The target was an antibiotic biosynthesis monooxygenase from Bacillota.

Target sequence: MKNFYVTYKFKNAKDRSEFLREVKPYAQISRQEEGCVRYDYYYPAESDLELMLWEQWETAGCQEEHMRRPHFAKIGELKEKYEAETELMTEETV

Starting minibinder sequence: GVHYSEKETKKIVRKVKKNAFKIKLYKMLKEDGGFDYYVMVAVFFSKEAYEKNKPDQVFMFEKKTLDERRKFLKKYFPGYVSDELIDRLN

The predicted pose of the binder on its target:
Amino acid sequence: MKNFYVTYKFKNAKDRSEFLREVKPYAQISRQEEGCVRYDYYYPAESDLELMLWEQWETAGCQEEHMRRPHFAKIGELKEKYEAETELMTEETV
Amino acid sequence: GVHYSEKETKKIVRKVKKNAFKIKLYKMLKEDGGFDYYVMVAVFFSKEAYEKNKPDQVFMFEKKTLDERRKFLKKYFPGYVSDELIDRLN
Repeated sequence: MKNFYVTYKFKNAKDRSEFLREVKPYAQISRQEEGCVRYDYYYPAESDLELMLWEQWETAGCQEEHMRRPHFAKIGELKEKYEAETELMTEETV
Repeated sequence: GVHYSEKETKKIVRKVKKNAFKIKLYKMLKEDGGFDYYVMVAVFFSKEAYEKNKPDQVFMFEKKTLDERRKFLKKYFPGYVSDELIDRLN
């Protein structure tokens, strides 16, 4: 199983809030993709400027196909719109 | 992984105490309003990693209730959490 942890940092709390509102339909589509086990955003306990996205995929290939989908490009556009700074950490689990 | 034995948890906590500059904890609330049964702990090995917001490790501990999460954090991460921080986890 392949895990993707994407941290987000926004300039202000309003941008984080608006990003979440707009990304919601695309996150819903992502959860319906073949091999998607989890696709959820989490709030840090101590910041109103940050998020964590936790993606779980049955295989790395499932996530590669996700990256080819139109809604993946839409999520990328939202990151640019709200000037989100992102970092990726990946992990393979049994 | 999300299912750790007591022995595995103690080993993880020992390594975090040895290697971590900082940790971040995440609330249970998902953007769709769903309730998640995990304590998510992001671990940063350096000040640079922390400032860049790039975790070196992420651990997920399944705890079914808010009370279980509170007890878990106080037992295993007491040097990294306060009552105020734990209360913000929902």

All structures and effects on binding were computed, and none was measured.

The predicted effect of p.Tyr26Phe, p.Lys27Thr, p.Asn53Tyr and p.Lys54Leu, judged against the starting parent, was a large reduction in binding. In the binder's first strand, Tyr26 had rested against target Tyr42, Tyr43, Pro44 and Met52, whereas Phe26 retained only Pro44. Position 27 also lost its backbone hydrogen bond to target Tyr43. The two loop swaps preserved their contacts, with binder Tyr53 also reaching target Glu50, so the strand seemed the likelier source of the loss.

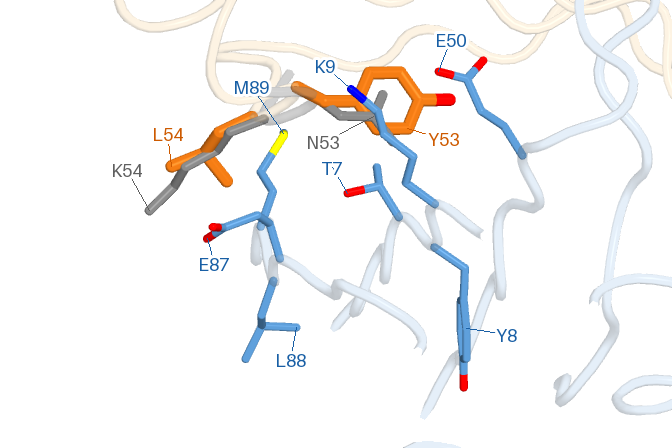
Binder p.Asn53Tyr and p.Lys54Leu near target Thr7, Lys9, Glu50 and Glu87, with old side chains gray, new ones orange and target residues blue. The close-ups each come from a single predicted structure, whose polar contacts are dashed; the discussion ignores those that don't recur across predictions.

The form carrying p.Met40Phe, p.Lys54Gln, p.Asp56Leu and p.Leu85Lys was predicted to perform far worse than the parent. It could not be placed reliably on the target. Binder Met40 had lain against target Tyr42, Met52 and Trp54, and binder Leu85 against target Ala45 and Glu46. A rigid ring or a new charge may have disturbed this packing, but no swap could be singled out.

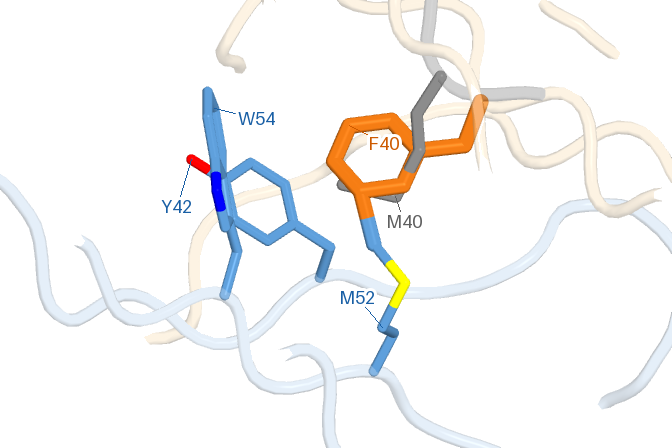
Binder p.Met40Phe with target Tyr42, Met52 and Trp54.

For p.Lys54Glu alone, the model indicated severely impaired binding. The binder's loop lysine had leaned on target Glu87, while the glutamate found no lasting contact. Reversing the charge beside an acidic residue probably turned attraction into repulsion.

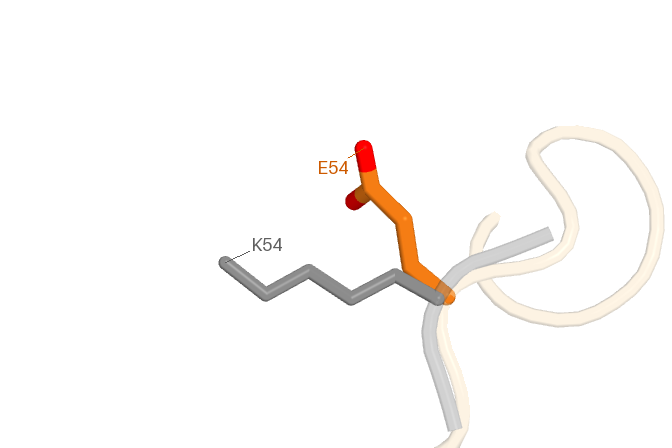
The p.Lys54Glu site, with the old binder laid onto the new pose.

Judged against the parent, the p.Lys30Met variant's modelled hold was neither firmer nor looser. Lys30, in the binder's first strand, had sat near the similarly charged target Arg38, and methionine made no stable contact. Removing the charge brought no evident benefit, suggesting that any repulsion had been weak.

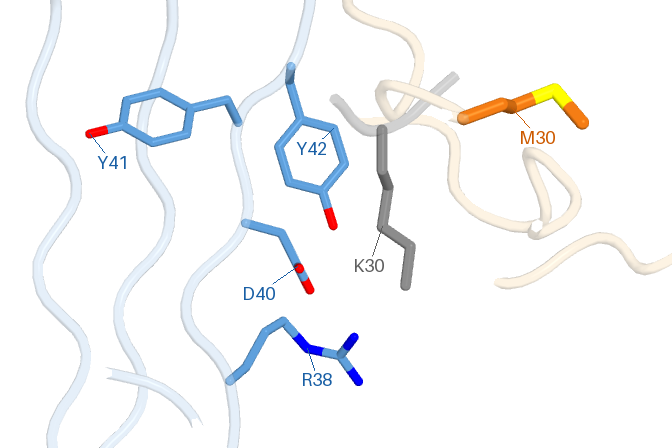
Binder p.Lys30Met with target Arg38, Asp40, Tyr41 and Tyr42.

The p.Leu29Gly variant kept its predicted affinity. Binder Leu29 had packed against target Tyr43, whereas glycine only grazed target Tyr41 and Tyr43. A hydrophobic side chain therefore appeared dispensable at this strand position. The starting design remained the parent.

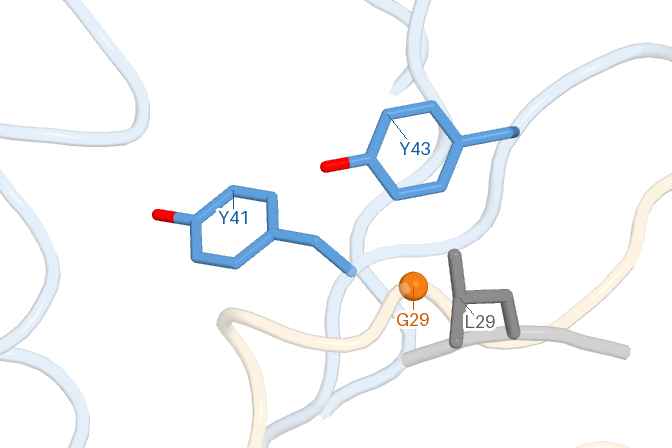
Binder p.Leu29Gly beside target Tyr41 and Tyr43.

The computed effect of p.Leu29Glu, p.Tyr50Phe, p.Gln57Glu and p.Glu68Asp on binding was an improvement. Binder Glu29 still lay against target Tyr43 and added a hydrogen bond to it, a pairing for which a carboxylate and a tyrosine are well suited. Binder position 57 stayed at the fringe of target Met89, and the two helical swaps had no persistent contact. The new bond offered a plausible explanation, although it was not tested alone. All four swaps were carried into the new parent.

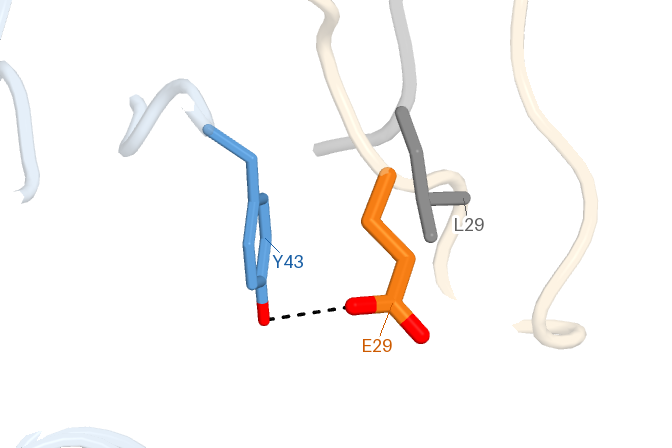
Binder p.Leu29Glu beside target Tyr43.

Against the target, the p.Lys7Glu form was expected to perform on a par with this parent. Neither side chain engaged the target from the binder's first helix, which probably explained why charge reversal was tolerated. The swap was not retained.

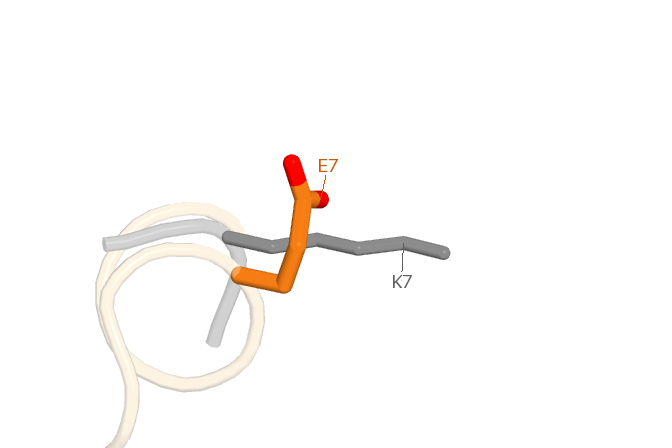
The binder's p.Lys7Glu site, with no target residue near enough to draw.

Modelling of p.Lys54Glu, now on the updated parent, again showed greatly impaired binding. This time the binder's glutamate stayed against target Glu87, bringing like charges together. Added packing between binder Leu85 and target Ala45 did not compensate. The repeat strengthened the inference that an acid was unwelcome at this loop position.

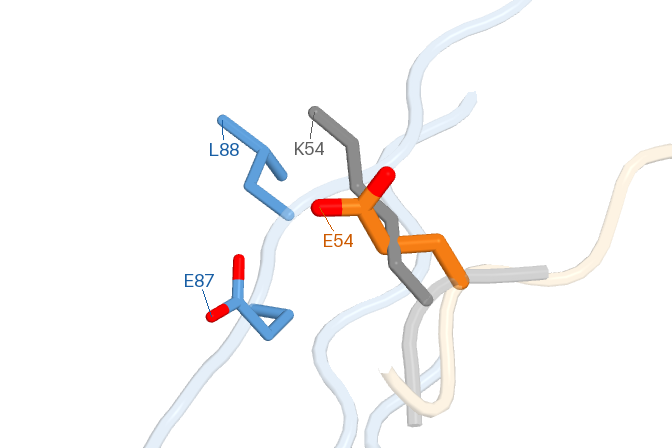
Binder p.Lys54Glu with target Glu87 and Leu88.

The p.Arg69Met variant's predicted hold on the target was far firmer than the parent's. Position 69, in the binder's third helix, made no sustained target contact as either residue, yet the pose shifted. Binder Lys24 exchanged its salt bridge with target Glu50 for packing against target Glu46, which also gained a hydrogen bond from the backbone of binder Leu25. Binder Tyr38 settled against target Tyr42, while binder Glu29 lost its hydrogen bond and packing with target Tyr43. Replacing a charged residue with a hydrophobic one may have acted through the binder's own fold, but the contacts did not reveal how. This variant became the parent.

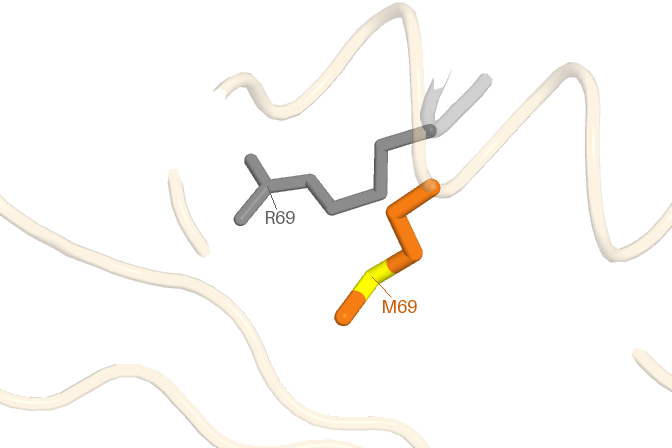
The binder's p.Arg69Met site, with no target residue close enough to show.

The variant combining p.Lys24Pro, p.Tyr26Leu, p.Glu29Pro and p.Arg88Lys lost predicted affinity. Binder Pro24 scarcely reached target Glu46, and binder Leu26 kept the tyrosine's partners except target Tyr43, against which binder Pro29 now rested. Binder Lys88 lacked the arginine's hydrogen bond to the backbone of target Ala45. Any of these losses could have mattered, as could placing prolines, which cannot donate backbone hydrogen bonds, in the strand that paired with the target.

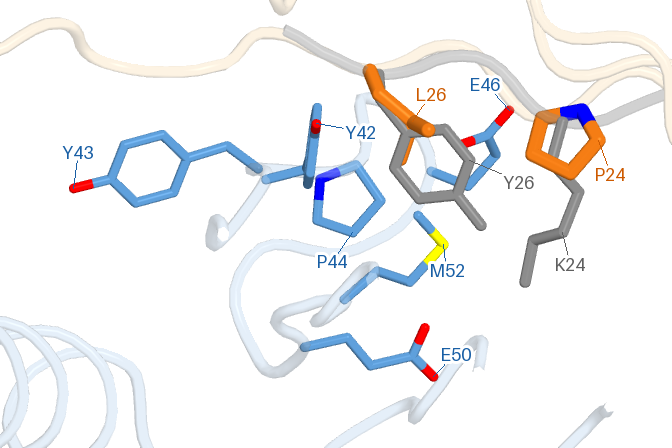
Binder p.Tyr26Leu and p.Lys24Pro with target Tyr42, Tyr43, Pro44, Glu46 and Met52.

The joint effect of p.Lys24Tyr, p.Lys27Met, p.Val58Arg and p.Leu89Val was a steep reduction in computed binding. No dependable pose emerged, so the new contacts were unknown. In the parent, binder Val58 had fitted against target Tyr5 and Glu91, where a long, charged arginine may have been hard to accommodate despite the nearby acid. The other swaps altered residues touching target Glu46, Tyr43 and Ala45, leaving the cause unresolved.

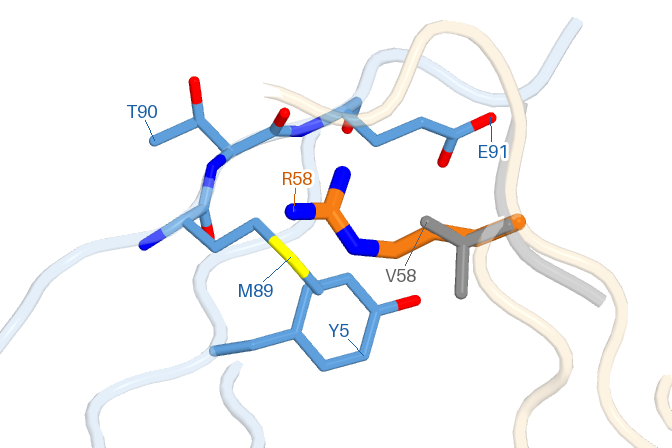
Binder p.Val58Arg near target Tyr5, Met89 and Glu91, with the variant laid onto the parent's pose.

The form with p.Ile23Leu, p.Tyr38Arg, p.Leu85Arg and p.Arg88Met performed much worse than the parent in the model. Tyr38, in the binder's second strand, had met the aromatic target residues Tyr42 and Trp54. Its replacement hydrogen-bonded to Tyr42 but left Trp54 and approached the positive charge of target Arg38. Binder Arg85 formed a salt bridge with target Glu46, while binder residues 23 to 25 lost touch with that glutamate. Binder Met88 packed against target Ala45 and Glu46 without the former backbone bond. Repulsion and lost contacts may together have outweighed the gains.

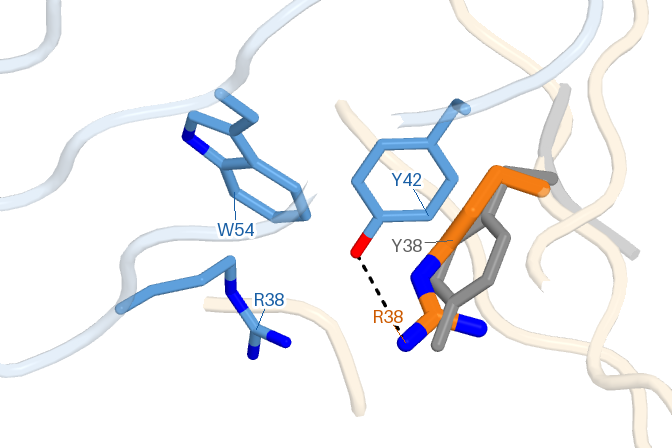
Binder p.Tyr38Arg with target Arg38, Tyr42 and Trp54.

For p.Met28Ala, p.Phe45Lys, p.Lys54Asn and p.Glu57Ala, the prediction was essentially unaltered binding. Even alanine at binder position 28 reached target Tyr42, suggesting that a long side chain was unnecessary. Binder positions 45 and 57 had little or no contact, and position 54 no longer engaged target Glu87 in this parent. Elsewhere, binder Arg88 gained packing with target Ala45 as binder Tyr38 parted from target Trp54. The parent was retained.

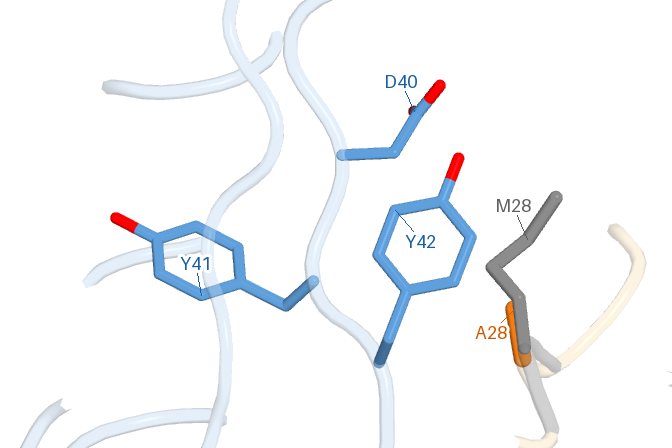
Binder p.Met28Ala with target Asp40, Tyr41 and Tyr42.

With p.Lys27Ile, p.Glu29Phe, p.Val58Lys and p.Arg88Asn, the variant's modelled hold was far looser than the parent's. The binder's first strand slipped by two residues: its backbone bonds to target Ala45 and Tyr43 came from positions 27 and 29 instead of 25 and 27. Binder Lys24 and Leu25 left target Glu46, and binder Asn88 made no lasting contact, although binder Lys58 still lay against target Tyr5. A new salt bridge between binder Lys30 and target Asp40 apparently could not offset the displacement.

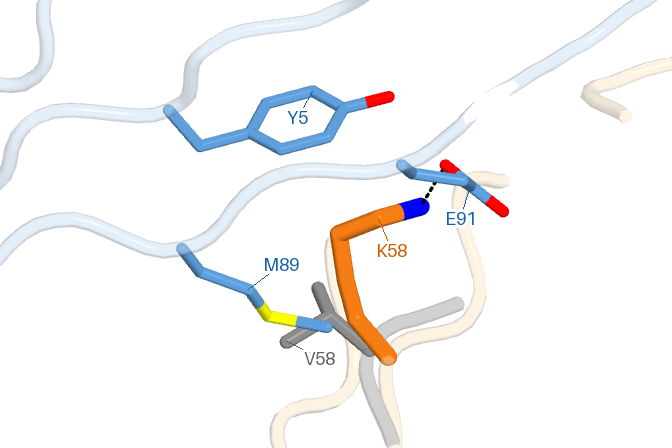
Binder p.Val58Lys near target Tyr5, Met89 and Glu91, with the old binder laid onto the new pose.

The variant bearing p.Lys7Glu, p.Phe45Tyr, p.Glu57Arg and p.Lys71Asn kept its computed affinity. Arg57, in the binder's third strand, turned a glancing contact with target Glu91 into a salt bridge, while the other sites stayed clear of the target. Charge pairs at an interface rim often yield little because water competes for both partners, which may have applied here. None of the swaps was adopted.

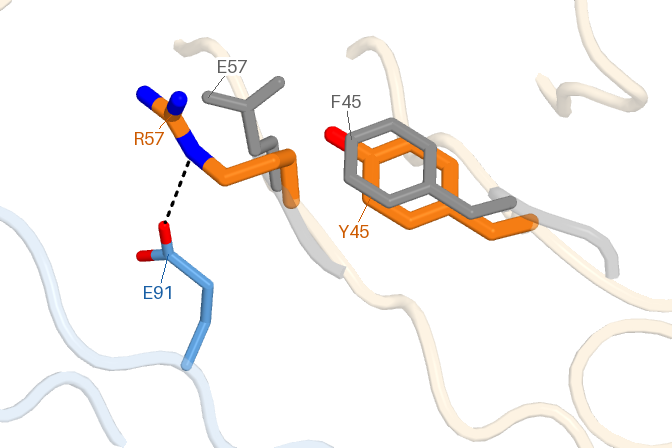
Binder p.Glu57Arg and p.Phe45Tyr, shown with target Glu91.

The predicted effect of p.Glu57Pro was neutral. Like the glutamate, proline only brushed target Glu91. Nearby, binder Asn53 and Asp56 gained packing with target Met89 and Glu92, respectively, and binder Val58 gained a backbone hydrogen bond to target Glu91. These additions brought no clear advantage, and the parent stood.

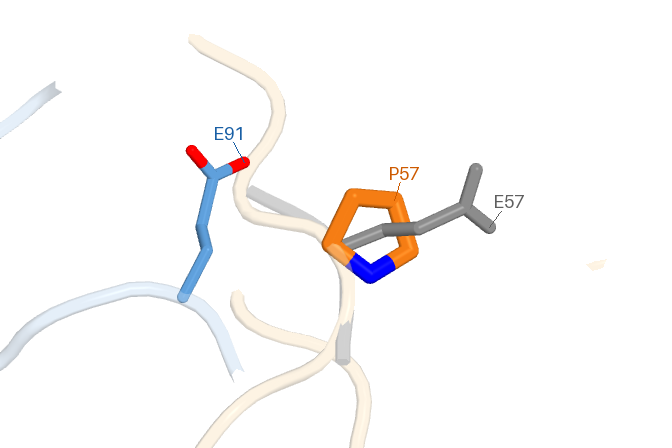
Binder p.Glu57Pro beside target Glu91.

The form combining p.Lys24Gln, p.Leu25Gln, p.Glu29Trp and p.Leu89Phe was expected to perform far worse than the parent. The strand slipped again, pairing binder Trp29 with target Tyr43 and binder Lys27 with target Ala45. Binder Gln25 lacked the leucine's backbone bonds, and binder Tyr26 lost target Tyr42 and Tyr43, while binder Phe89 preserved packing with target Ala45. Both slipped variants had an aromatic residue at binder position 29, which may have encouraged the alternative pairing, although neither isolated that swap.

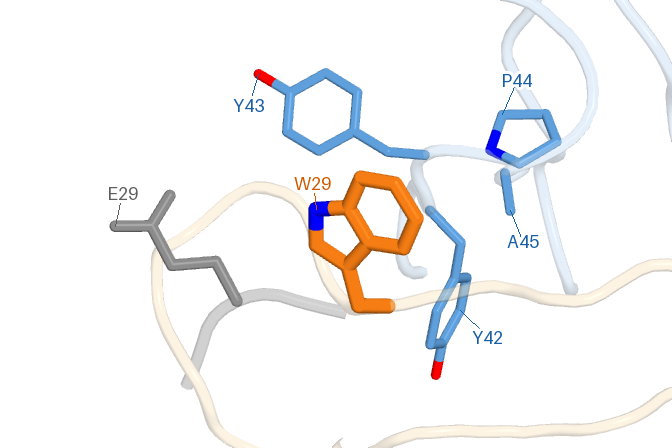
Binder p.Glu29Trp near target Tyr42, Tyr43, Pro44 and Ala45, with the old binder laid onto the new pose.

The model returned about the same binding for p.Phe35Ile. Phe35, in the binder's second strand, had only skimmed target Tyr43, so isoleucine probably sacrificed little by losing that contact. Binder Glu29 regained packing with target Tyr43 and binder Glu31 formed a salt bridge with target Arg31, without evident benefit. The swap was not kept.

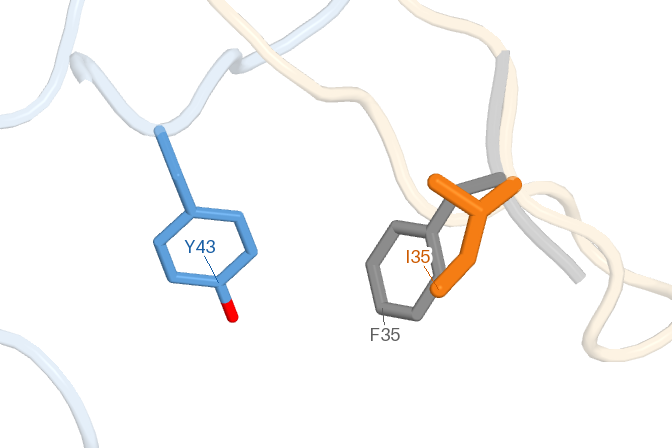
Binder p.Phe35Ile near target Tyr43.

With p.Leu25His, p.Pro55Gln, p.Asp56Arg and p.Leu85Tyr, the variant's predicted hold was much looser than the parent's. Binder His25 preserved the backbone pairing with target Ala45, but lost the leucine's packing there and its bond to target Glu46. That glutamate hydrogen-bonded to binder Tyr85 and separated from binder Lys24. Target Met89 lost binder positions 40 and 55 while gaining binder Arg56. Hydrophobic packing had thus been disturbed in separate regions, either of which could have contributed.

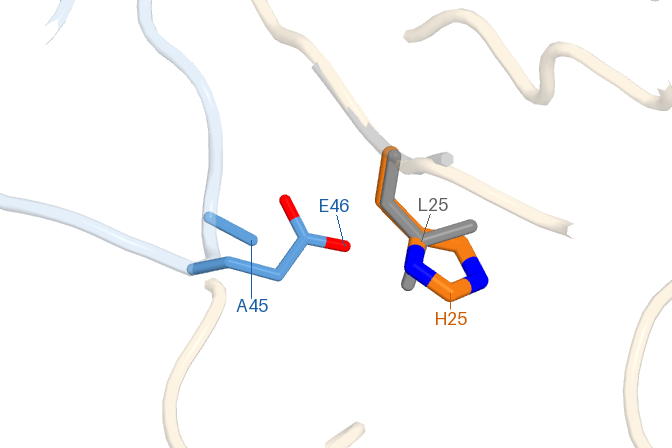
Binder p.Leu25His with target Ala45 and Glu46.

The best design overall was the parent established by p.Arg69Met, which also carried p.Leu29Glu, p.Tyr50Phe, p.Gln57Glu and p.Glu68Asp. It was predicted to bind far better than the starting design, with a confidently modelled interface.

Final sequence: GVHYSEKETKKIVRKVKKNAFKIKLYKMEKEDGGFDYYVMVAVFFSKEAFEKNKPDEVFMFEKKTLDDMRKFLKKYFPGYVSDELIDRLN

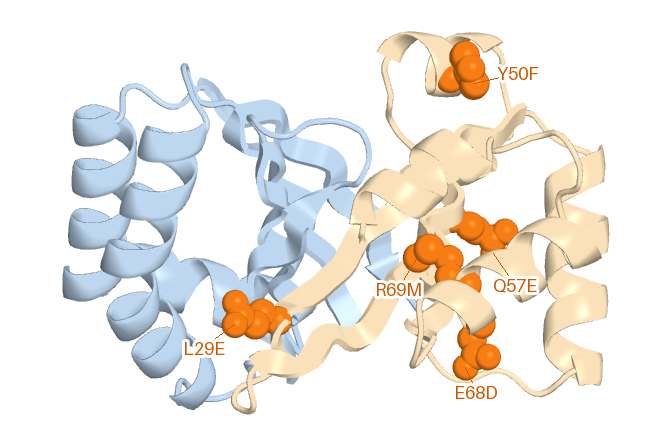
The whole final complex, with the target pale blue, the binder pale orange and side chains that differ from the start as orange spheres.

Taken together, the predictions favored a binder strand paired with the target backbone, Leu25 to target Ala45 and Lys27 to target Tyr43, with binder Lys24 and Leu25 also engaging target Glu46. Aromatic and hydrophobic side chains surrounded this pairing. Binder Tyr26 covered target Tyr42, Tyr43, Pro44 and Met52, and binder Tyr38 met target Tyr42 and Trp54. Binder Met40, Pro55, Val58 and Met60 supplied nonpolar packing across target Tyr5, Trp54 and Met89, beside a hydrogen bond from binder Asn53 to target Glu87. From the binder's fourth helix, Leu85 and Leu89 rested on target Ala45 while Arg88 bonded to its backbone. Support for these side chains came from the modelled contacts and combined swaps, so their individual importance remained uncertain. The clearest single preference was for methionine over arginine at binder position 69, outside the interface.

The predictions disfavored glutamate at binder position 54 when that loop lay near target Glu87. More tentatively, they argued against aromatic residues at binder position 29, positive charges at 38 and 58, and replacement of Leu25, Tyr26, Lys27, Leu85 or Arg88. Binder positions 7, 28, 30, 35, 45 and 57 tolerated the swaps tried. Overall, the predictions favored preserving the strand register and its surrounding packing over adding salt bridges at the rim.